The binder covers a surface of a BolA protein from Rhodobacterales made up of a helical face, the edge of a neighbouring strand and a loop rich in glycine and aspartate. It is an antibody Fv with a heavy and a light chain. All structures and binding outcomes described here come from computational prediction, and none has been measured.

Target sequence: MRLDAQIRDRLQAAFRPQRLEVINESAQHAGHAGDDGSGESHWRVRISDESFEGQSRIARHRAIHAAIGRDLMDRIHALAIEIG

Starting design: VH: QVQLQQSDAELVKPGASVKISCKASGYDFENNKMHWAKQKPEQGLEWIGYIFPISGYTKYNEKFKGKATLTADKSSSTAYMQLNSLTSEDSAVYFCKRFDSAHWGQGTTLTVSS VL: DIQMTQSPASLSVSVGETVTITCRASENIGKVLAWYQQKQGKSPQLLVYAASKLEDGVPSRFSGSGSGTQYSLKINSLQSEDFGSYYCQHSLYSPLTFGGGTRLEIK

This is the structural model for those sequences.
């Protein structure tokens, strides 16, 4: 299973969000030092969920990182999260 | 472009603590992992751990749990590593680095002398 | 944990010779491996990433190869500025271990 599907499944299970996009941005770094050769190093998540209302920016990111989990977080070099 | 500027060398006594800084510029600091490594003169490089600055999420090499604490200040784009209960075995050069780039800090030499 | 075994630990060679340095991983790391060069008193500098991709600005006399558990860095026609230490590092999962290093000295 590709990393995008695994990230999506975990975020879906944890939040059941109204909006969820998991975008692989690794190709934008191909041929550069940031490219580890995996093709799965740079990610963008766009997510909307009512549970984030009233949480600090730090708390929202911690919740999302926790839902992704330790094993997948080890494989990610960069992760941008847009909460809408 | 990308720069990682580390704090100056430290000379300390056993039992003390130190906090080494790594000020980043030229990239999206909060959304990129920052890694730390240790280099002793005879033993090469050891990976200490990483931090995601936006969340404070950390992962440590088991050898450094309890020894090293990684933090980050997003507003100043600065990562920190605190080393506790120093012994002569902690004497080394410590580097911050971006794993996904060619960029390393210049290193911070720590000397623990009784 | 993935152990990286690097060999040789040191090597004494002349300018113009060809050098090969190897790293063996204790398990398949899928080419998620980098090579660094370090001059005395300096930070490590990236030479090769993804096992075989050359970092911008690195001379073409450097090349990386390998897959699975076995990886090599080759330096063709060694130059005087190539002396120093060399390290491999995998980045598959934590801990992101380094090889023990290779000190390359002028004969």
């Amino acid at each position: 299973m590709r990393l995008d599907a695994q990230i999506r499944d975990r975020l879906q299970a944890a939040f059941r969000p109204q909006r969820l996009e998991v975008i692989n941005e690794s190709a934008q770094h191909a041929g550069h030092a940031g490219d580890d050769g995996s093709g799965e190093s740079h990610w963008r998540v766009r997510i909307s969920d009512e549970s984030f209302e009233g949480q600090s920016r730090i708390a929202r990111h911690r919740a999302i990182h926790a839902a992704i989990g330790r094993d997948l977080m080890d494989r990610i070099h960069a992760l941008a999260i847009e909460i809408g | 472009q990308v720069q990682l500027q580390q704090s100056d060398a430290e000379l300390v006594k056993p039992g003390a603590s130190v906090k080494i800084s790594c000020k980043a510029s030229g990239y999206d600091f909060e959304n990129n992992k920052m890694h730390w490594a240790k280099q002793k003169p005879e033993q090469g490089l050891e990976w200490i751990g990483y931090i995601f600055p936006i969340s404070g999420y950390t992962k440590y090499n088991e050898k450094f749990k309890g020894k090293a604490t990684l933090t980050a200040d997003k507003s100043s784009s600065t990562a920190y590593m605190q080393l506790n209960s120093l012994t002569s075995e902690d004497s080394a050069v410590y580097f911050c680095k971006r794993f996904d780039s060619a960029h390393w800090g210049q290193g911070t030499t720590l000397t623990v002398s009784s | 944990d993935i152990q990286m075994t690097q060999s040789p630990a040191s090597l004494s060679v002349s300018v113009g010779e060809t050098v090969t340095i190897t790293c063996r991983a204790s398990e398949n790391i899928g080419k998620v491996l980098a090579w660094y060069q370090q001059k005395q008193g300096k930070s490590p500098q990236l030479l090769v990433y993804a096992a075989s991709k050359l970092e911008d600005g690195v001379p073409s006399r450097f090349s990386g190869s390998g897959s699975g558990t076995q990886y090599s860095l080759k330096i063709n026609s060694l130059q005087s500025e190539d002396f120093g230490s060399y390290y491999c590092q995998h980045s598959l999962y934590s801990p992101l271990t380094f090889g023990g290093g290779t000190r390359l000295e002028i004969k």

Numbering is sequential along each chain rather than by an antibody scheme. Binder residues are labelled heavy or light, and all others belong to the target. At the start, heavy CDR-H2 lies against the helical face, CDR-H1 reaches the strand, and CDR-H3 and light Y49 meet the loop. Both chains converge on D74.

The model says light Y49V weakens the interface with the target. This framework tyrosine hydrogen-bonds to the backbone of G31 and H32 and rests against H32 and D35, whereas valine only grazes D35. Heavy K74 gains a contact with I58, but the short side chain probably leaves the loop less well held.

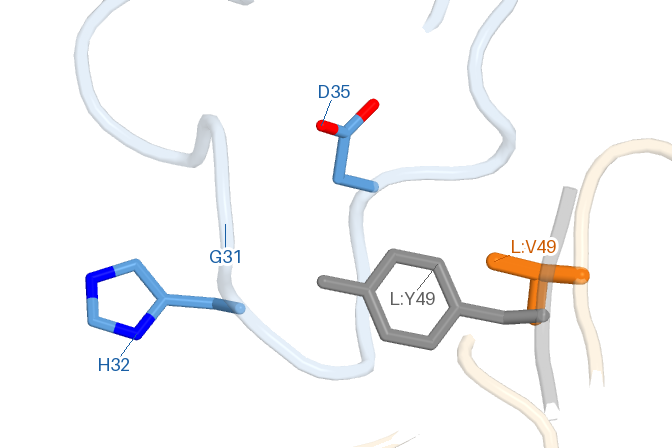
Light Y49V beside target G31, H32 and D35, with the old side chain in gray, the new one in orange and target residues in blue. Here and below, any dashes link polar atoms that lie close in one sampled model; only those that persist from model to model count as bonds in the text.

The predicted effect of light S94H on binding is strongly negative. In CDR-L3, the serine hydrogen-bonds to D74 through both its backbone and its side chain. The histidine variant cannot be placed on the target with confidence, so its contacts are unknown.

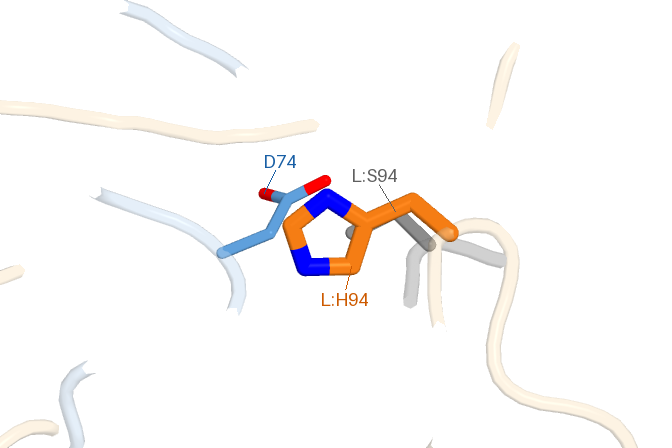
Light S94H near target D74, with the variant overlaid on the earlier design's pose.

Judged against the best design so far, light Y93F is predicted to be about neutral. The CDR-L3 tyrosine only brushes D74, and phenylalanine makes no consistent contact, which suggests that the hydroxyl contributes little. The mutation is not kept.

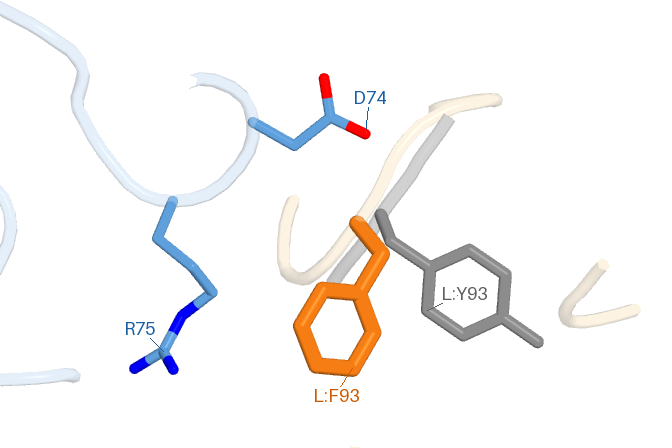
Light Y93F near target D74 and R75.

The model says heavy D100V strengthens the interface. The CDR-H3 aspartate lies against G34, H42 and H77, with a hydrogen bond to H42 and a backbone bond to G34. Valine instead packs on D36, as heavy F99 now does too. Heavy K33 and heavy F52 gain packing on H77, while heavy I54 loses R57. Removing a negative charge near the acidic D35 and D36 plausibly lets the loop settle against the binder. The mutation is carried forward.

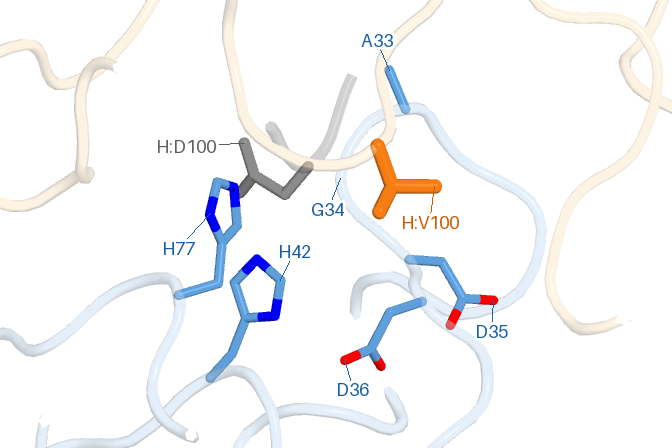
Heavy D100V with target A33 to D36, H42 and H77.

The computed effect of heavy N32H is negative. The CDR-H1 asparagine lightly touches H77 and A78, and histidine packs more fully on A78. Heavy I54 regains R57 and heavy S101 reaches A33, but heavy K33 loses its packing on H77 and light Y49 its packing on G31. The ring may gain its contact by displacing more useful ones.

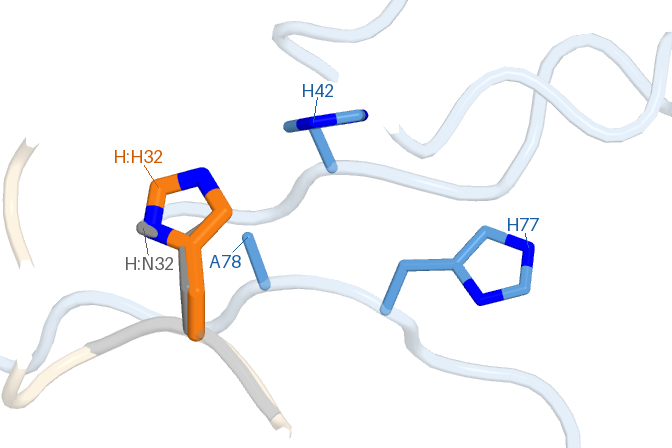
Heavy N32H near target H42, H77 and A78.

Relative to the best design so far, light S91N reduces predicted binding. The CDR-L3 serine is only marginally in contact with D36, and asparagine has no lasting contact with the target. So small a change in contacts does not explain the result.

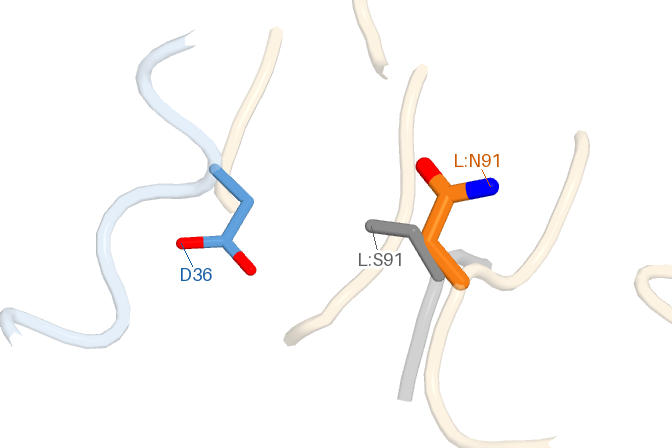
Light S91N near target D36.

Heavy F52H weakens the modelled interface. The CDR-H2 phenylalanine spans H65, M73, I76, H77, A78 and L79, and histidine retains only H65. Nearby, heavy S55 loses packing on H61 and R62, and heavy Y57 on M73. A smaller, more polar ring appears unable to fill this largely hydrophobic patch between helix and strand.

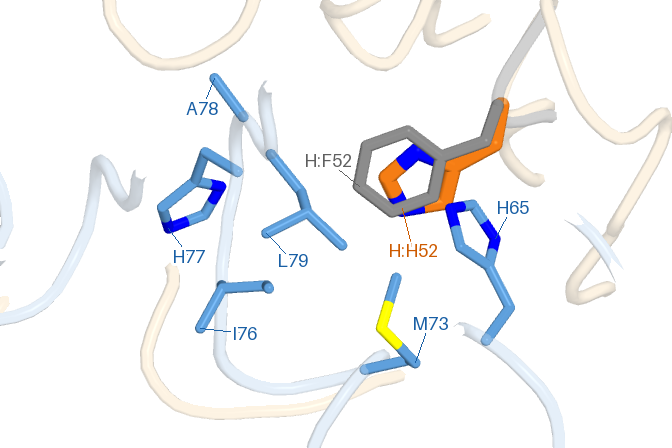
Heavy F52H with target H65, M73 and I76 to L79.

Light S94N has a strongly negative effect on predicted binding. Asparagine packs on D74 and bonds to its backbone, in place of the serine's paired hydrogen bonds. Heavy K59 gains packing on D74, but heavy K33 loses its bond to the D74 backbone and heavy F52 loses H77. The amide seems a poor match for the geometry that serine satisfies.

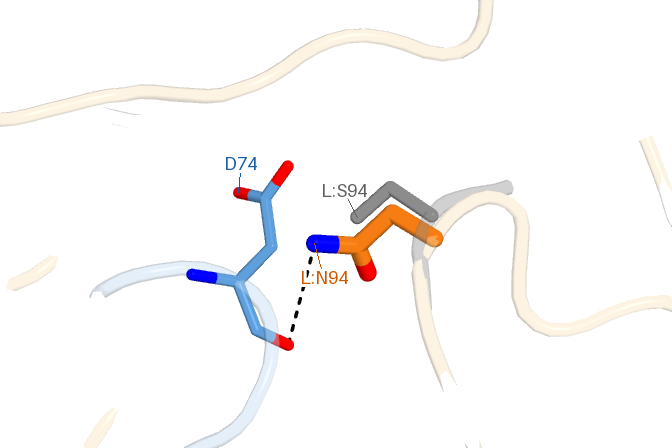
Light S94N beside target D74.

Against the best design so far, heavy Y57M is a predicted improvement. At this stage the CDR-H2 tyrosine packs on R70 and M73, and methionine keeps both while adding H65. Its flexible, nonpolar chain may follow the helical surface better than a rigid ring. Heavy Y50 also gains packing on D74, although heavy S55 loses H61 and heavy K59 loses its salt bridge to D74. The mutation joins heavy D100V.

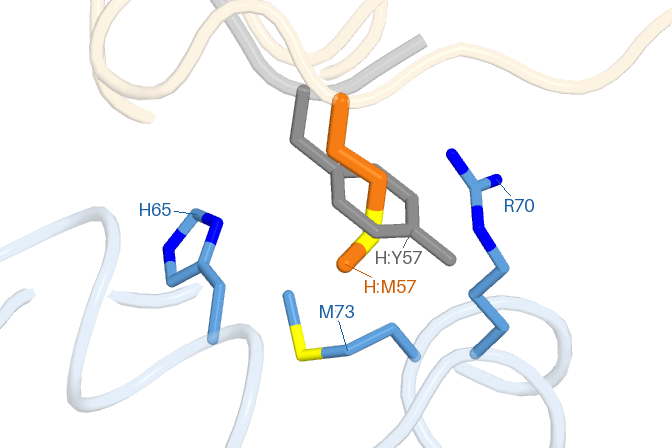
Heavy Y57M with target H65, R70 and M73.

The model says heavy S55F greatly weakens the interface. This CDR-H2 serine packs on R62 and H65, bonding to R62 through its backbone and to H65 through its hydroxyl. Phenylalanine packs on H61, R62 and H65 but forms neither bond, and heavy M57 loses H65. Added bulk apparently cannot replace close polar contacts here.

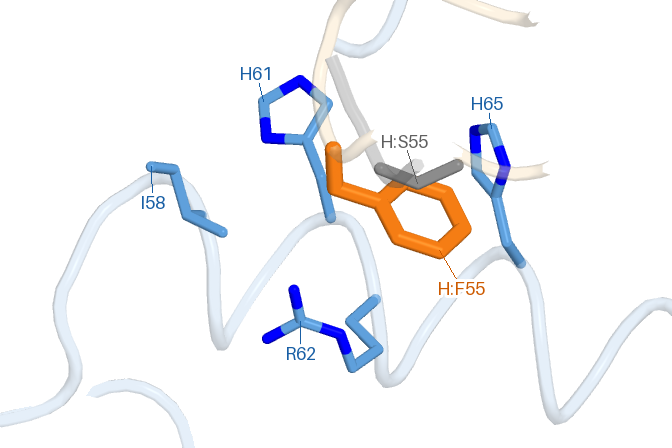
Heavy S55F with target I58, H61, R62 and H65.

The predicted effect of light Y93L is negative. Leucine skims D74 and R75 where tyrosine skims D74 alone, and light K53 gains a salt bridge with D35. These contacts do not account for the decline. Since phenylalanine is tolerated, an aromatic ring may help to support CDR-L3 itself.

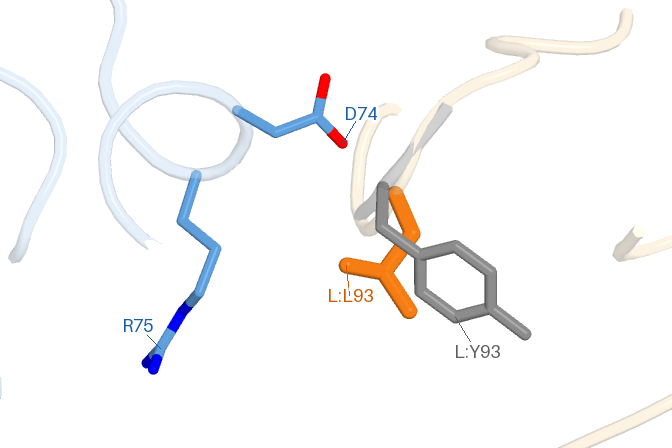
Light Y93L near target D74 and R75.

Heavy F52W improves predicted binding over the best design so far. In that design, phenylalanine packs on H65, M73, I76 and A78, and tryptophan extends this to H77 and L79. Taken with the histidine result, this suggests that the patch rewards a broad, hydrophobic ring. The mutation is retained alongside heavy D100V and Y57M.

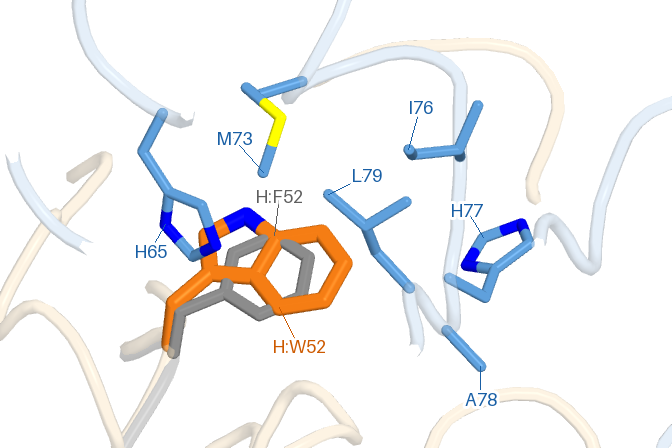
Heavy F52W with target H65, M73 and I76 to L79.

According to the model, light S94Y weakens the interface. Tyrosine packs on D74 and bonds to its backbone, but lacks the serine's paired bonds. Heavy K59 gains packing and a salt bridge with D74, while heavy Y50 loses its packing there, and heavy V100 and light V32 both lose D36. The disturbance thus appears to reach the acidic loop.

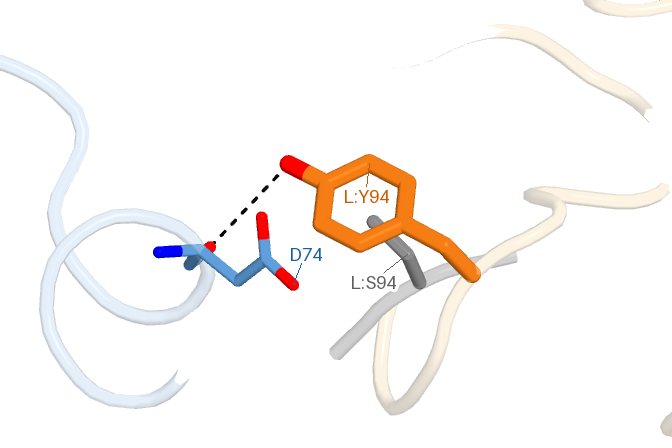
Light S94Y beside target D74.

The computed effect of light S94N, now in the design carrying heavy M57 and W52, is again strongly negative. Asparagine hydrogen-bonds to D74, but the bond from the binder's backbone is missing. The repeated outcome points to a local mismatch that the changes in CDR-H2 do not relieve.

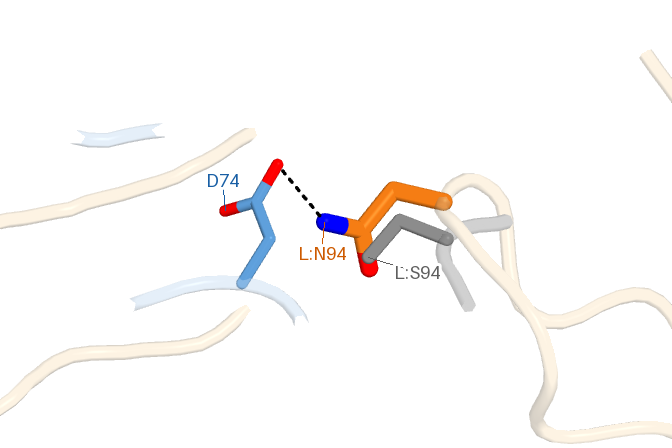
Light S94N in the updated design, beside target D74.

Compared with the best design so far, heavy Y50K causes a large reduction in predicted binding. The CDR-H2 tyrosine packs on D74 and hydrogen-bonds to it. Lysine also packs there, bonds to the D74 backbone and forms a salt bridge, so the contacts alone do not explain the loss. A flexible chain may be a poor substitute for the ring, and its charge may be unwelcome near heavy K33 and K59.

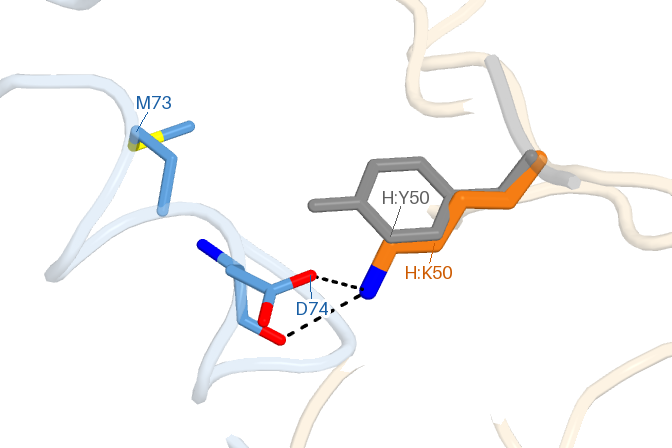
Heavy Y50K with target M73 and D74.

The model says light A50D weakens the interface. The CDR-L2 alanine sits at the fringe of D36 and G37, and aspartate packs on G37. It also brings a negative charge toward D35 and D36, so repulsion is a likely cause, consistent with the result for heavy D100V.

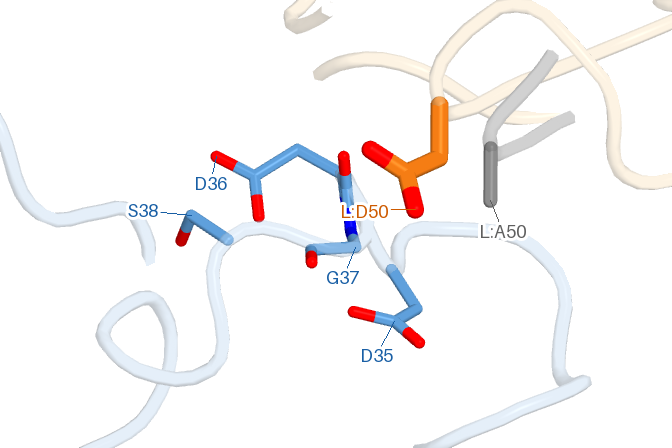
Light A50D beside target D35 to S38.

The effect of light S94K on modelled binding is negative. Lysine packs on D74 and bonds to its backbone, yet forms no salt bridge, and heavy V100 loses D36. Every replacement tried here does worse than serine, though not in order of size, which suggests that its exact hydrogen-bond geometry matters more than bulk alone.

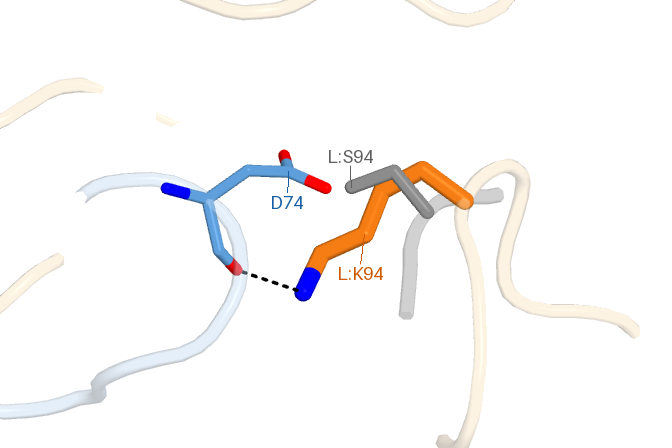
Light S94K beside target D74.

Measured against the best design so far, heavy Y50T is predicted to reduce binding sharply. Threonine has a hydroxyl but is probably too short to reach D74, and both the tyrosine's hydrogen bond and its packing disappear. Heavy K59 gains a salt bridge with D74 and heavy S101 a contact with A33, without making up the loss. With the lysine result, this implies a need for a rigid ring that holds a hydroxyl at the proper distance.

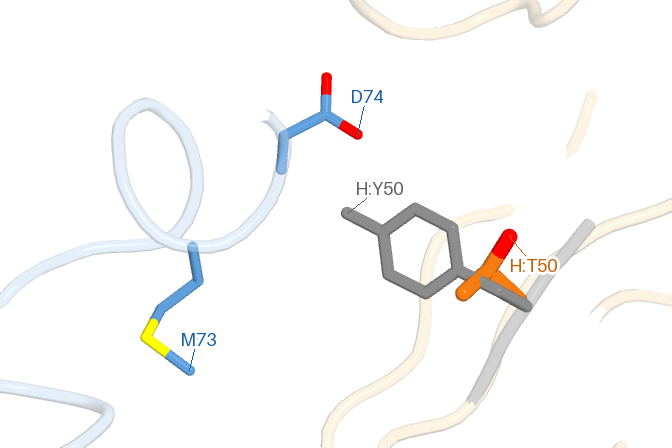
Heavy Y50T with target M73 and D74.

The best design overall carries heavy F52W, Y57M and D100V, with the light chain unchanged. Its predicted binding is far better than that of the starting design, and its interface is modelled with confidence.

Final design: VH: QVQLQQSDAELVKPGASVKISCKASGYDFENNKMHWAKQKPEQGLEWIGYIWPISGMTKYNEKFKGKATLTADKSSSTAYMQLNSLTSEDSAVYFCKRFVSAHWGQGTTLTVSS VL: DIQMTQSPASLSVSVGETVTITCRASENIGKVLAWYQQKQGKSPQLLVYAASKLEDGVPSRFSGSGSGTQYSLKINSLQSEDFGSYYCQHSLYSPLTFGGGTRLEIK

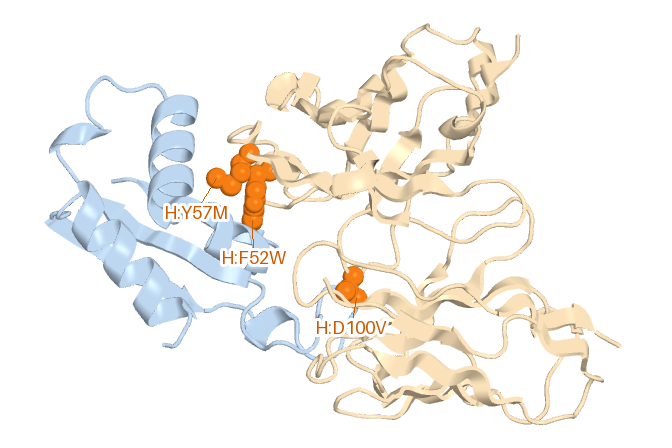
The final complex, with the target in pale blue, the binder in pale orange and the side chains that differ from the start as orange spheres.

On this target, the predictions favor hydrophobic packing around H65 and M73, with a broad aromatic at heavy 52 that reaches I76 to L79 and a flexible methionine at heavy 57. They favor precise, uncharged hydrogen-bonding groups beside that patch: tyrosine at heavy 50 and serine at light 94 for D74, and serine at heavy 55 for R62 and H65. The acidic loop is best met by valine at heavy 100 and tyrosine at light 49. Heavy E30 pairs with R57, heavy N31 with the L79 backbone and heavy K33 with the backbone around D74, although none of these three is tested by mutation.

The predictions disfavor acidic side chains near D35 and D36, a small polar ring at heavy 52, and larger residues in place of the serines at heavy 55 and light 91 and 94. They also favor keeping asparagine at heavy 32 and an aromatic at light 93. Lysine at heavy 50 or light 94 is expected to weaken binding despite the negative charge of D74, so a good fit appears to count for more there than an opposite charge.